# Nanobody variants against Equ c 1

The target is the major allergen Equ c 1: MKLLLLCLGLILVCAQQEENSDVAIRNFDISKISGEWYSIFLASDVKEKIEENGSMRVFVDVIRALDNSSLYAEYQTKVNGECTEFPMVFDKTEEDGVYSLNYDGYNVFRISEFENDEHIILYLVNFDKDRPFQLFEFYAREPDVSPEIKEEFVKIVQKRGIVKENIIDLTKIDRCFQLRGNGVAQA

The starting nanobody, numbered sequentially along its chain, is: DVQLVESGGGLVQAGGSLRLSCAASGFTFRISVMMWGRQAPGKGREWVSGIVLGGPYIYYASSVKGRFTISRDNAKNTLYLQMNNLKPEDTALYYCATILLYAPLDEPTGLYWGQGTQVTVSS

Folding the sequences together gives this model.
């Protein structure tokens, strides 16, 4: 009896703290964008885009700020068992931290800080194809992150309507690390 | 607070026209992603049309292309959907939506829906 009442009290306090302690997503200082990044998660309301051979199943290598405030990025992808690399240019928009990209349709996305400046989320909407879709990408300065950070990312994307089956932990797959650091030799 | 208020729904005969409006507030409309979705009875929501930022990119679902026209008036913070040559299959609750790419600390972020306006097309 008394122990059950104490557990109920503690459960209520914990639930209240969880509801009030959402992980902050903040403006990212874009001056810190340059350098190596690692793809940790993909999440989308269109699973086909992030499955094997999906056009959005890509792994970031490096991002560099350009003189015109656009961003240059290098990615790897694995198609039919073969790793390849390709460049992208993210065009600056009139909104700070918001970029556009023509890749399998028109994309608009924001780069945000998640937890600290060693983690970023790209929240992206794809247009001008058969159906618009959302995509979340989680990049980190390290090849992996703690289970606690992974759990918080999952909570965020589920609040945005992404079911768990559409959330892929890329740290569990081949991210084509052998190609990192080679530059854009295949342009 | 993000608010999206749809109007202009109603009952119309097949082949007719309706113009939906969505009054928006609580975010910077001019640089937003604005969309129309719909939900027919017993079915899931589907995207109907969308318009991106101040750029020229416009989306139409294949089932409405050529019949529906999306537009926006940034001075009035209003999104429109002109629906022509309506069919019974267009019967649905039509929702205005926005996808906000702002940081959570400064402005709302994420997908927001209005309450919807009913469109009923009789044969």
């Amino acid at each position: 009896m008394k122990l059950l009442l104490l557990c109920l009290g503690l459960i209520l306090v914990c639930a209240q703290q969880e509801e009030n302690s959402d992980v902050a997503i903040r403006n990212f200082d874009i001056s810190k964008i340059s350098g190596e990044w690692y793809s940790i998660f993909l999440a989308s309301d269109v699973k086909e885009k992030i499955e094997e051979n999906g056009s959005m199943r890509v792994f970031v290598d490096v991002i560099r700020a350009l003189d015109n405030s656009s961003l240059y990025a290098e990615y790897q992808t694995k198609v039919n068992g073969e790793c390849t690399e390709f460049p992208m240019v993210f065009d600056k928009t009139e909104e700070d931290g918001v970029y556009s990209l023509n890749y399998d349709g028109y994309n608009v996305f924001r780069i945000s800080e998640f937890e600290n400046d060693e983690h970023i989320i790209l929240y992206l909407v794809n247009f001008d194809k058969d159906r618009p879709f959302q995509l979340f990408e989680f990049y980190a300065r390290e090849p992996d992150v703690s289970p606690e950070i992974k759990e918080e990312f999952v909570k965020i994307v589920q609040k945005r309507g992404i079911v768990k089956e559409n959330i892929i932990d890329l740290t569990k797959i081949d991210r084509c690390f052998q190609l990192r650091g080679n530059g854009v030799a295949q342009a | 607070d993000v608010q999206l208020v749809e109007s202009g729904g109603g009952l119309v005969q097949a082949g007719g026209s309706l113009r939906l409006s969505c009054a928006a507030s609580g975010f910077t409309f001019r640089i937003s992603v604005m969309m129309w979705g719909r939900q027919a009875p017993g079915k899931g929501r589907e995207w109907v049309s969308g318009i991106v930022l101040g750029g020229p990119y416009i989306y139409y679902a294949s089932s409405v292309k050529g019949r529906f026209t999306i537009s926006r008036d940034n001075a009035k913070n209003t999104l429109y959907l002109q629906m022509n040559n309506l069919k019974p299959e267009d019967t649905a609750l039509y929702y205005c939506a926005t996808i906000l790419l702002y940081a959570p600390l400064d402005e709302p972020t994420g997908l927001y829906w209005g309450q919807g306006t009913q469109v009923t097309v009789s044969s």

All structures and outcomes described here are computed predictions, and none comes from an experiment.

1. The template, meaning the best design so far, is initially the starting nanobody. This candidate has threonine in place of Arg30 in CDR1 and tyrosine in place of Leu53 in CDR2. Arg30 forms a salt bridge with target Glu94, while Leu53 has no stable partner. Predicted affinity falls. No reliable bound arrangement emerges, and the effects of the two mutations cannot be separated.

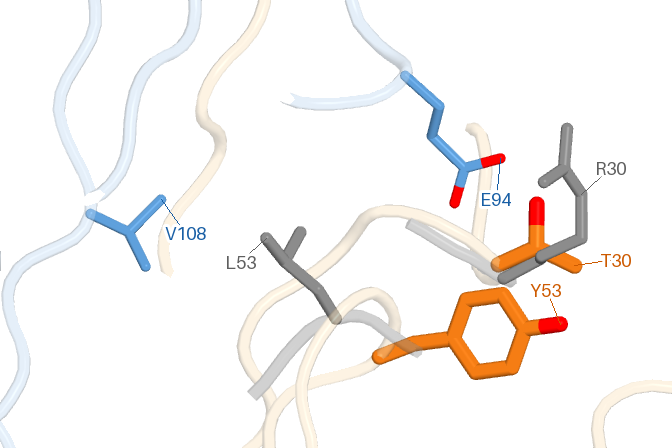
Thr30 and Tyr53 overlaid on the template's pose near target Glu94 and Val108, with old side chains gray, new ones orange and target residues blue. In every panel, a dashed line is a polar contact in that particular model; the discussion ignores those that don't recur across predictions.

2. CDR3 receives glutamate in place of Leu101 and tyrosine in place of Ala103. Leu101 rests against target Val108 and Val125, and Ala103 grazes target Ile25. The calculation disfavors the pair and cannot place the candidate with confidence. Burying a charge against two valines is plausibly costly, though the bulky tyrosine may also interfere.

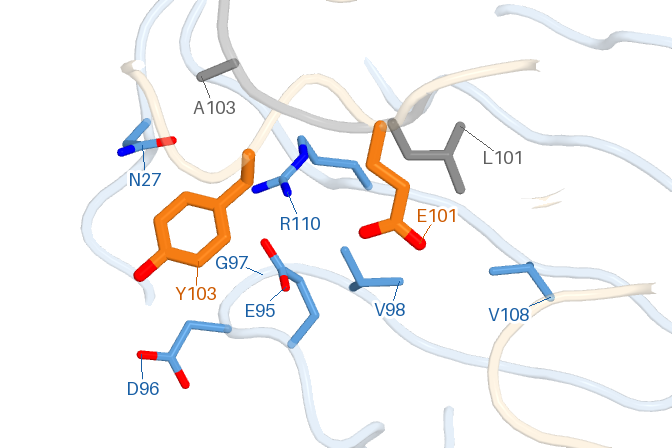
Glu101 and Tyr103 overlaid on the template's pose near target Val98, Val108 and Arg110.

3. Serine goes in place of Gly110, a CDR3 residue that only brushes target Tyr123 and Arg160. Predicted affinity rises, and this candidate becomes the template. Ser110 lies against Tyr123 and hydrogen-bonds to Arg160, suggesting that a small polar side chain fills space that glycine leaves empty. Elsewhere, binder Leu105 gains target Ile25 and Ile121, binder Tyr57 gains target Phe127, and binder Thr109 loses Arg160.

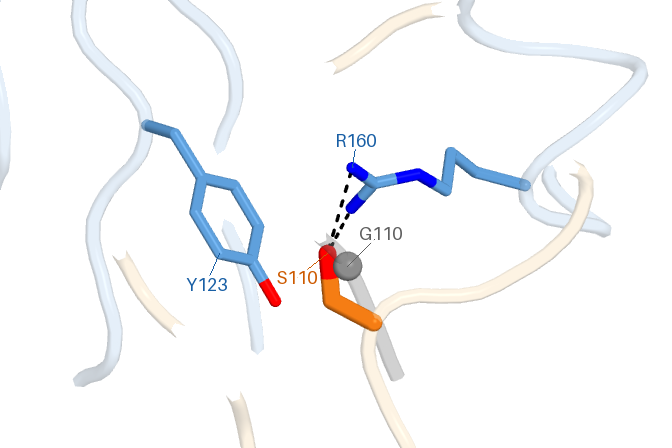
Serine in place of Gly110, with target Tyr123 and Arg160.

4. The mutation is tyrosine in place of Pro104 in CDR3, whose backbone hydrogen-bonds to target Arg160. The candidate is disfavored by the calculation. Its position on the target is uncertain, so contacts offer no explanation. Proline restricts the backbone and may help hold this loop in shape.

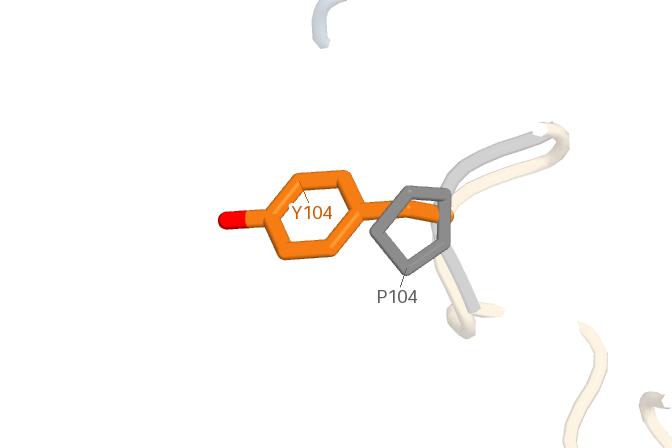
Tyrosine in place of Pro104, with no target residue near enough to draw.

5. Here CDR2 has methionine in place of Tyr57, which contacts target Tyr106 and Phe127 and hydrogen-bonds to the Phe127 backbone. Predicted affinity falls. Met57 keeps only the Tyr106 contact, and binder Val52 loses its own contact with that ring. A flexible side chain probably covers this aromatic patch less well than a flat ring does.

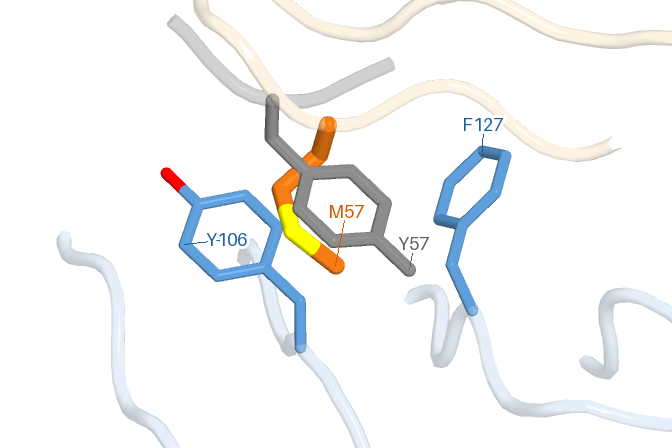
Methionine in place of Tyr57, with target Tyr106 and Phe127.

6. This candidate combines leucine in place of Ile31 with arginine in place of Tyr57. Ile31, in CDR1, touches target Glu95, while Tyr57 spans target Tyr106 and Phe127. Predicted affinity falls sharply, and no dependable model of the complex results. Exchanging the ring for a charged chain is a likely cost, but the altered branching at position 31 could also matter.

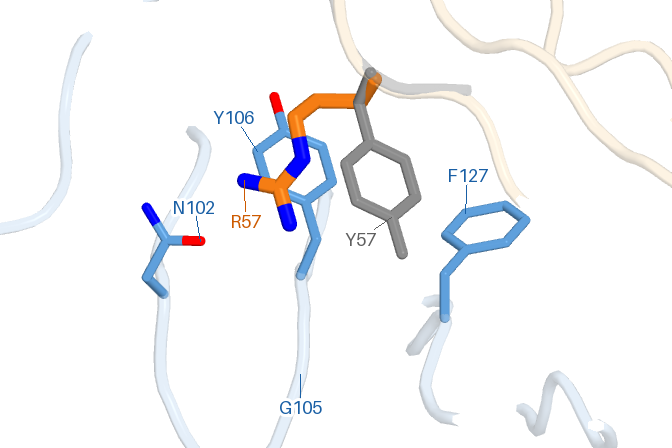
Arginine in place of Tyr57, overlaid on the template's pose near target Tyr106 and Phe127.

7. CDR3 takes serine in place of Asp106, which lightly touches target Ile25 and Lys159. Predicted affinity is essentially unchanged, so the template stays. Ser106 just grazes Lys159, and neither side chain appears to contribute much here.

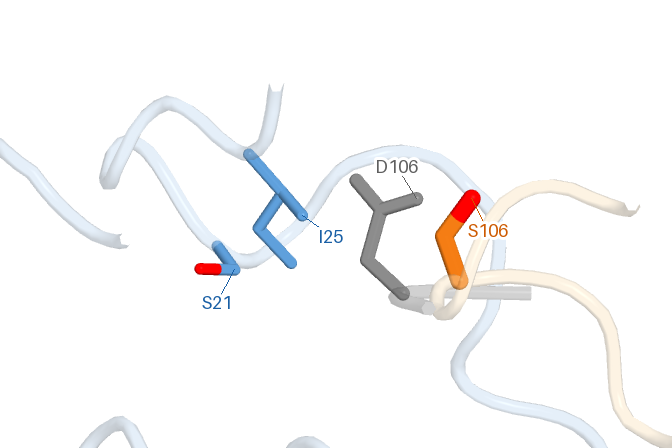
Serine in place of Asp106, with target Ser21 and Ile25.

8. Two CDR3 mutations come together: isoleucine in place of Leu101 and arginine in place of Ser110. Leu101 contacts target Val108 and Tyr123, and its backbone hydrogen-bonds to target Arg110. Ser110 engages target Tyr123 and Arg160. The calculation strongly disfavors the candidate and finds no trustworthy placement for it. The new arginine may be repelled by Arg160, and isoleucine, which branches next to the backbone, may fit poorly in the space leucine fills.

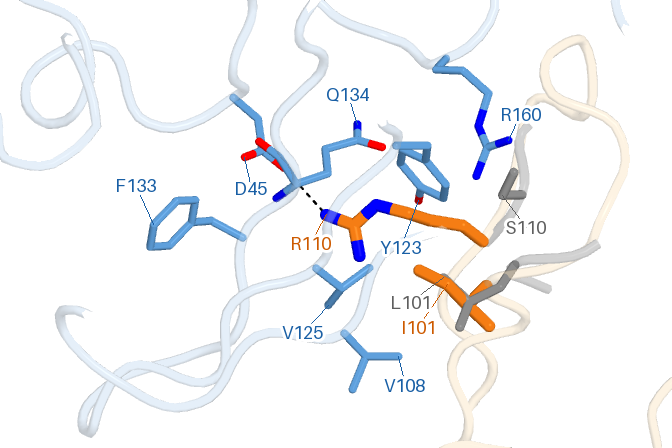
Isoleucine in place of Leu101 and arginine in place of Ser110, with target Val108, Tyr123, Val125 and Arg160.

9. The candidate has arginine in place of Pro56 in CDR2 and leucine in place of Tyr102 in CDR3. Pro56 makes no lasting contact. Tyr102 lies against target Glu95 and Arg110, with a backbone hydrogen bond to the latter. Predicted affinity rises sharply, and both mutations enter the template. Leu102 lacks that hydrogen bond but keeps both neighbors and adds target Val98, while Arg56 skims target Lys92, Thr93, Ser100 and Tyr106. Better nonpolar packing at Val98 is a reasonable explanation, although either mutation could drive the gain.

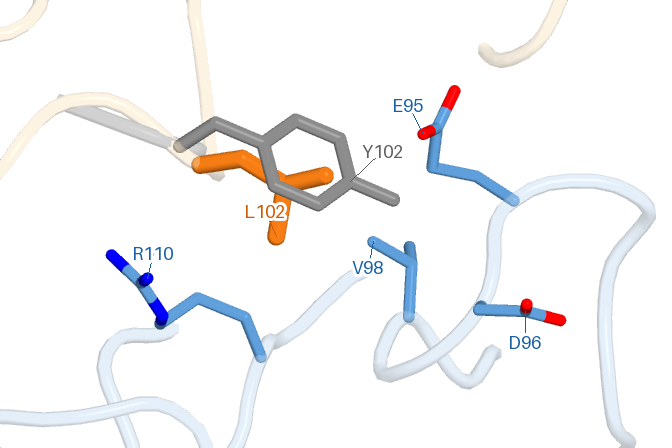
Leucine in place of Tyr102, with target Glu95, Val98 and Arg110.

10. Leucine goes in place of both Met35 in CDR1 and Tyr57 in CDR2. Both original residues touch target Phe127, and Tyr57 also meets target Tyr106. The pair is strongly disfavored by the calculation. Leu35 still reaches Phe127, but Leu57 has no stable contact, which points to position 57 as the likelier cause. Other contacts shift too, and the salt bridge from binder Arg30 to target Glu94 disappears.

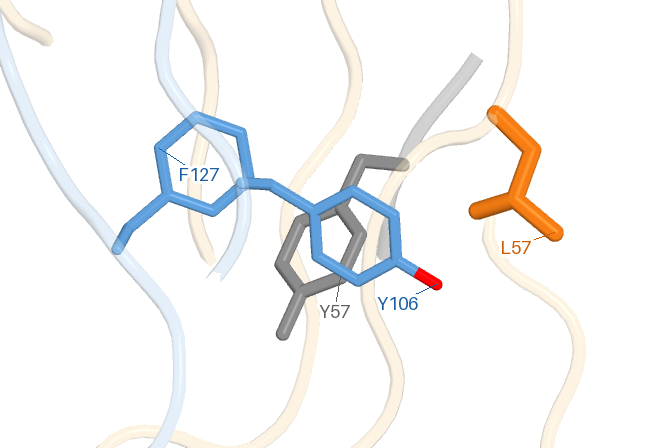
Leucine in place of Tyr57, with target Tyr106 and Phe127.

11. Tyrosine in place of Leu53 is now tested alone. In the current template, this CDR2 leucine sits against target Val108. Predicted affinity falls steeply. Yet Tyr53 keeps Val108, adds target Thr93 and Val98, and hydrogen-bonds to target Glu95. The contacts do not explain the result, though fitting the larger ring might introduce strain. More contacts need not mean a better design.

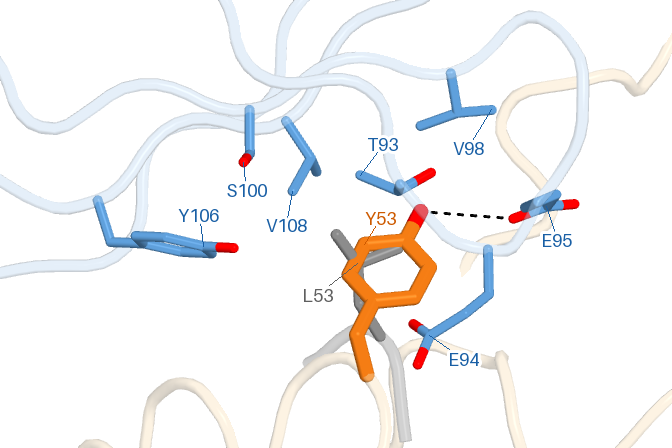
Tyrosine in place of Leu53, with target Thr93, Glu95, Val98 and Val108.

12. CDR2 receives phenylalanine in place of Tyr57 and isoleucine in place of Tyr59. Tyr57 covers target Tyr106 and Phe127, and Tyr59 rests on target Arg131 and Pro132. The calculation disfavors this candidate. Phe57 retains both aromatic partners but, lacking a hydroxyl, loses the hydrogen bond to the Phe127 backbone. Ile59 touches Phe127 and leaves the Arg131–Pro132 loop. Either loss could account for the decline.

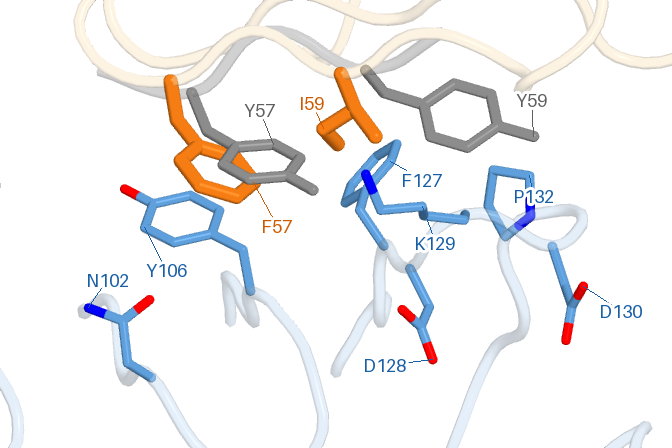
Phenylalanine in place of Tyr57 and isoleucine in place of Tyr59, with target Tyr106, Phe127 and Pro132.

13. This candidate carries glycine in place of Ile31 and tyrosine in place of Leu102. Ile31 contacts target Glu94 and Glu95, and Leu102 contacts target Glu95, Val98 and Arg110. There is a large fall in predicted affinity. Gly31 has no steady partner, Tyr102 holds only Arg110, and binder Arg30 loses its salt bridge. Both mutations plausibly loosen the hold on the target loop around Glu95.

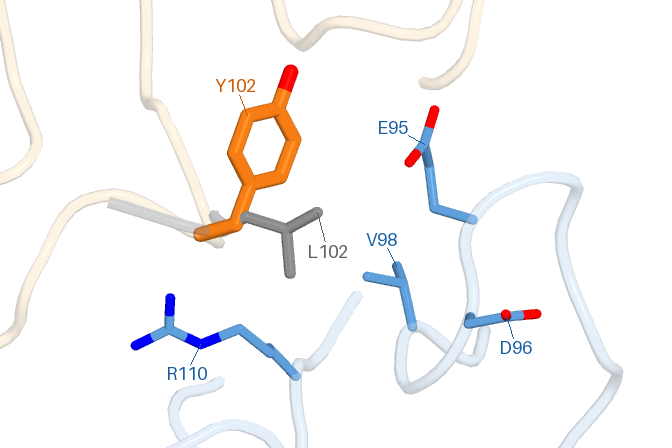
Tyrosine in place of Leu102, with target Glu95, Val98 and Arg110.

14. In CDR3, histidine goes in place of Leu102 and tyrosine in place of Pro108. Leu102 lies among target Glu95, Val98 and Arg110, while Pro108 leans on target Lys159. The calculation heavily disfavors the combination. His102 keeps Glu95 and Val98 but meets Arg110 only through a backbone hydrogen bond. Tyr108 merely brushes target Lys159 and Arg160, and binder Ser110 loses target Tyr123. Poorer packing along CDR3 may be responsible, with neither mutation singled out.

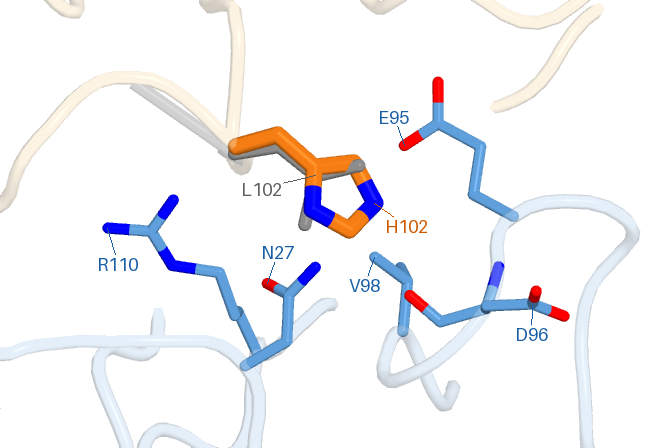
Histidine in place of Leu102, with target Glu95, Val98 and Arg110.

15. The mutations are histidine in place of Arg30 and serine in place of Asp106. Arg30 forms a salt bridge with target Glu94, and the Asp106 backbone hydrogen-bonds to target Lys159. The candidate is favored by the calculation and becomes the template. Ser106 keeps the backbone bond, His30 has no persistent contact, and binder Tyr57 loses its hydrogen bond to target Phe127. These contacts do not explain the gain. Ser106 alone is neutral in candidate 7, which hints at a role for His30, but that comparison uses a different template.

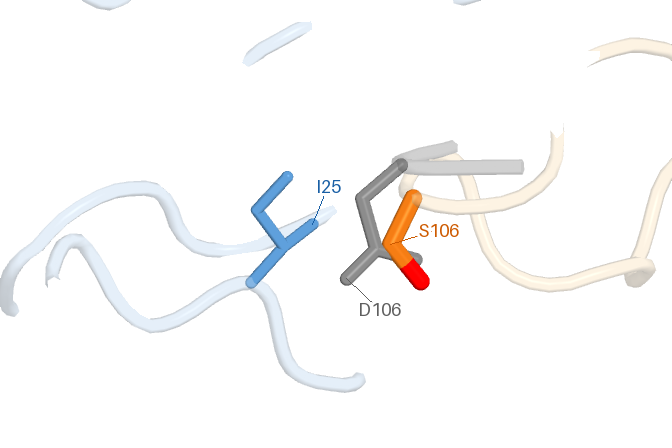
Serine in place of Asp106, with target Ile25.

The best design overall is candidate 15: DVQLVESGGGLVQAGGSLRLSCAASGFTFHISVMMWGRQAPGKGREWVSGIVLGGRYIYYASSVKGRFTISRDNAKNTLYLQMNNLKPEDTALYYCATILLLAPLSEPTSLYWGQGTQVTVSS

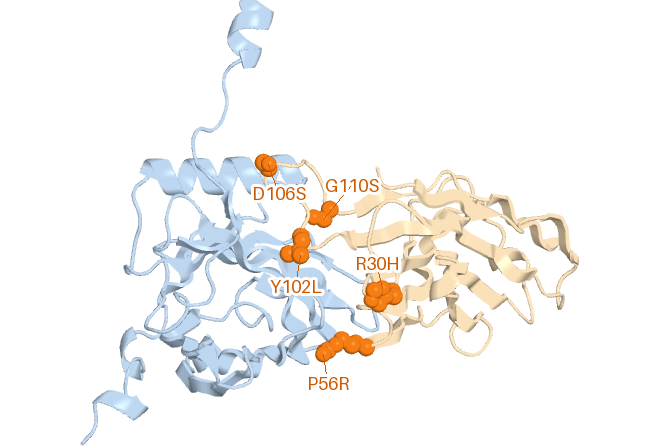
The whole final complex, with the target pale blue, the binder pale orange and side chains that differ from the start as orange spheres.

This design carries His30, Arg56, Leu102, Ser106 and Ser110. Its predicted affinity is far above that of the starting nanobody, and its interface is modelled with confidence.

The predictions favor a binder that covers the target's strands with closely fitting, largely nonpolar side chains. Binder Val33, Met35, Val52 and Tyr57 surround target Phe127, and an aromatic ring appears to suit position 57, even without its hydrogen bond. Leucines at 53, 101 and 102 cover the patch around target Val98 and Val108, and binder Leu105 meets target Ile25, Ile121 and Tyr123. On the target's loops, binder Ile31 rests on Glu94 and Glu95, and binder Trp47 and Tyr59 on Pro132.

The favored polar contacts run from the CDR3 backbone to target Arg110, Lys159 and Arg160, and from a small serine at binder position 110 to Arg160. The salt bridge to target Glu94 is dispensable. The predictions argue against tyrosine at binder positions 53 or 104 and methionine at 57. With less certainty, because those mutations come in pairs, they also discourage charged residues at 57, 101 or 110 and aromatic rings at 102.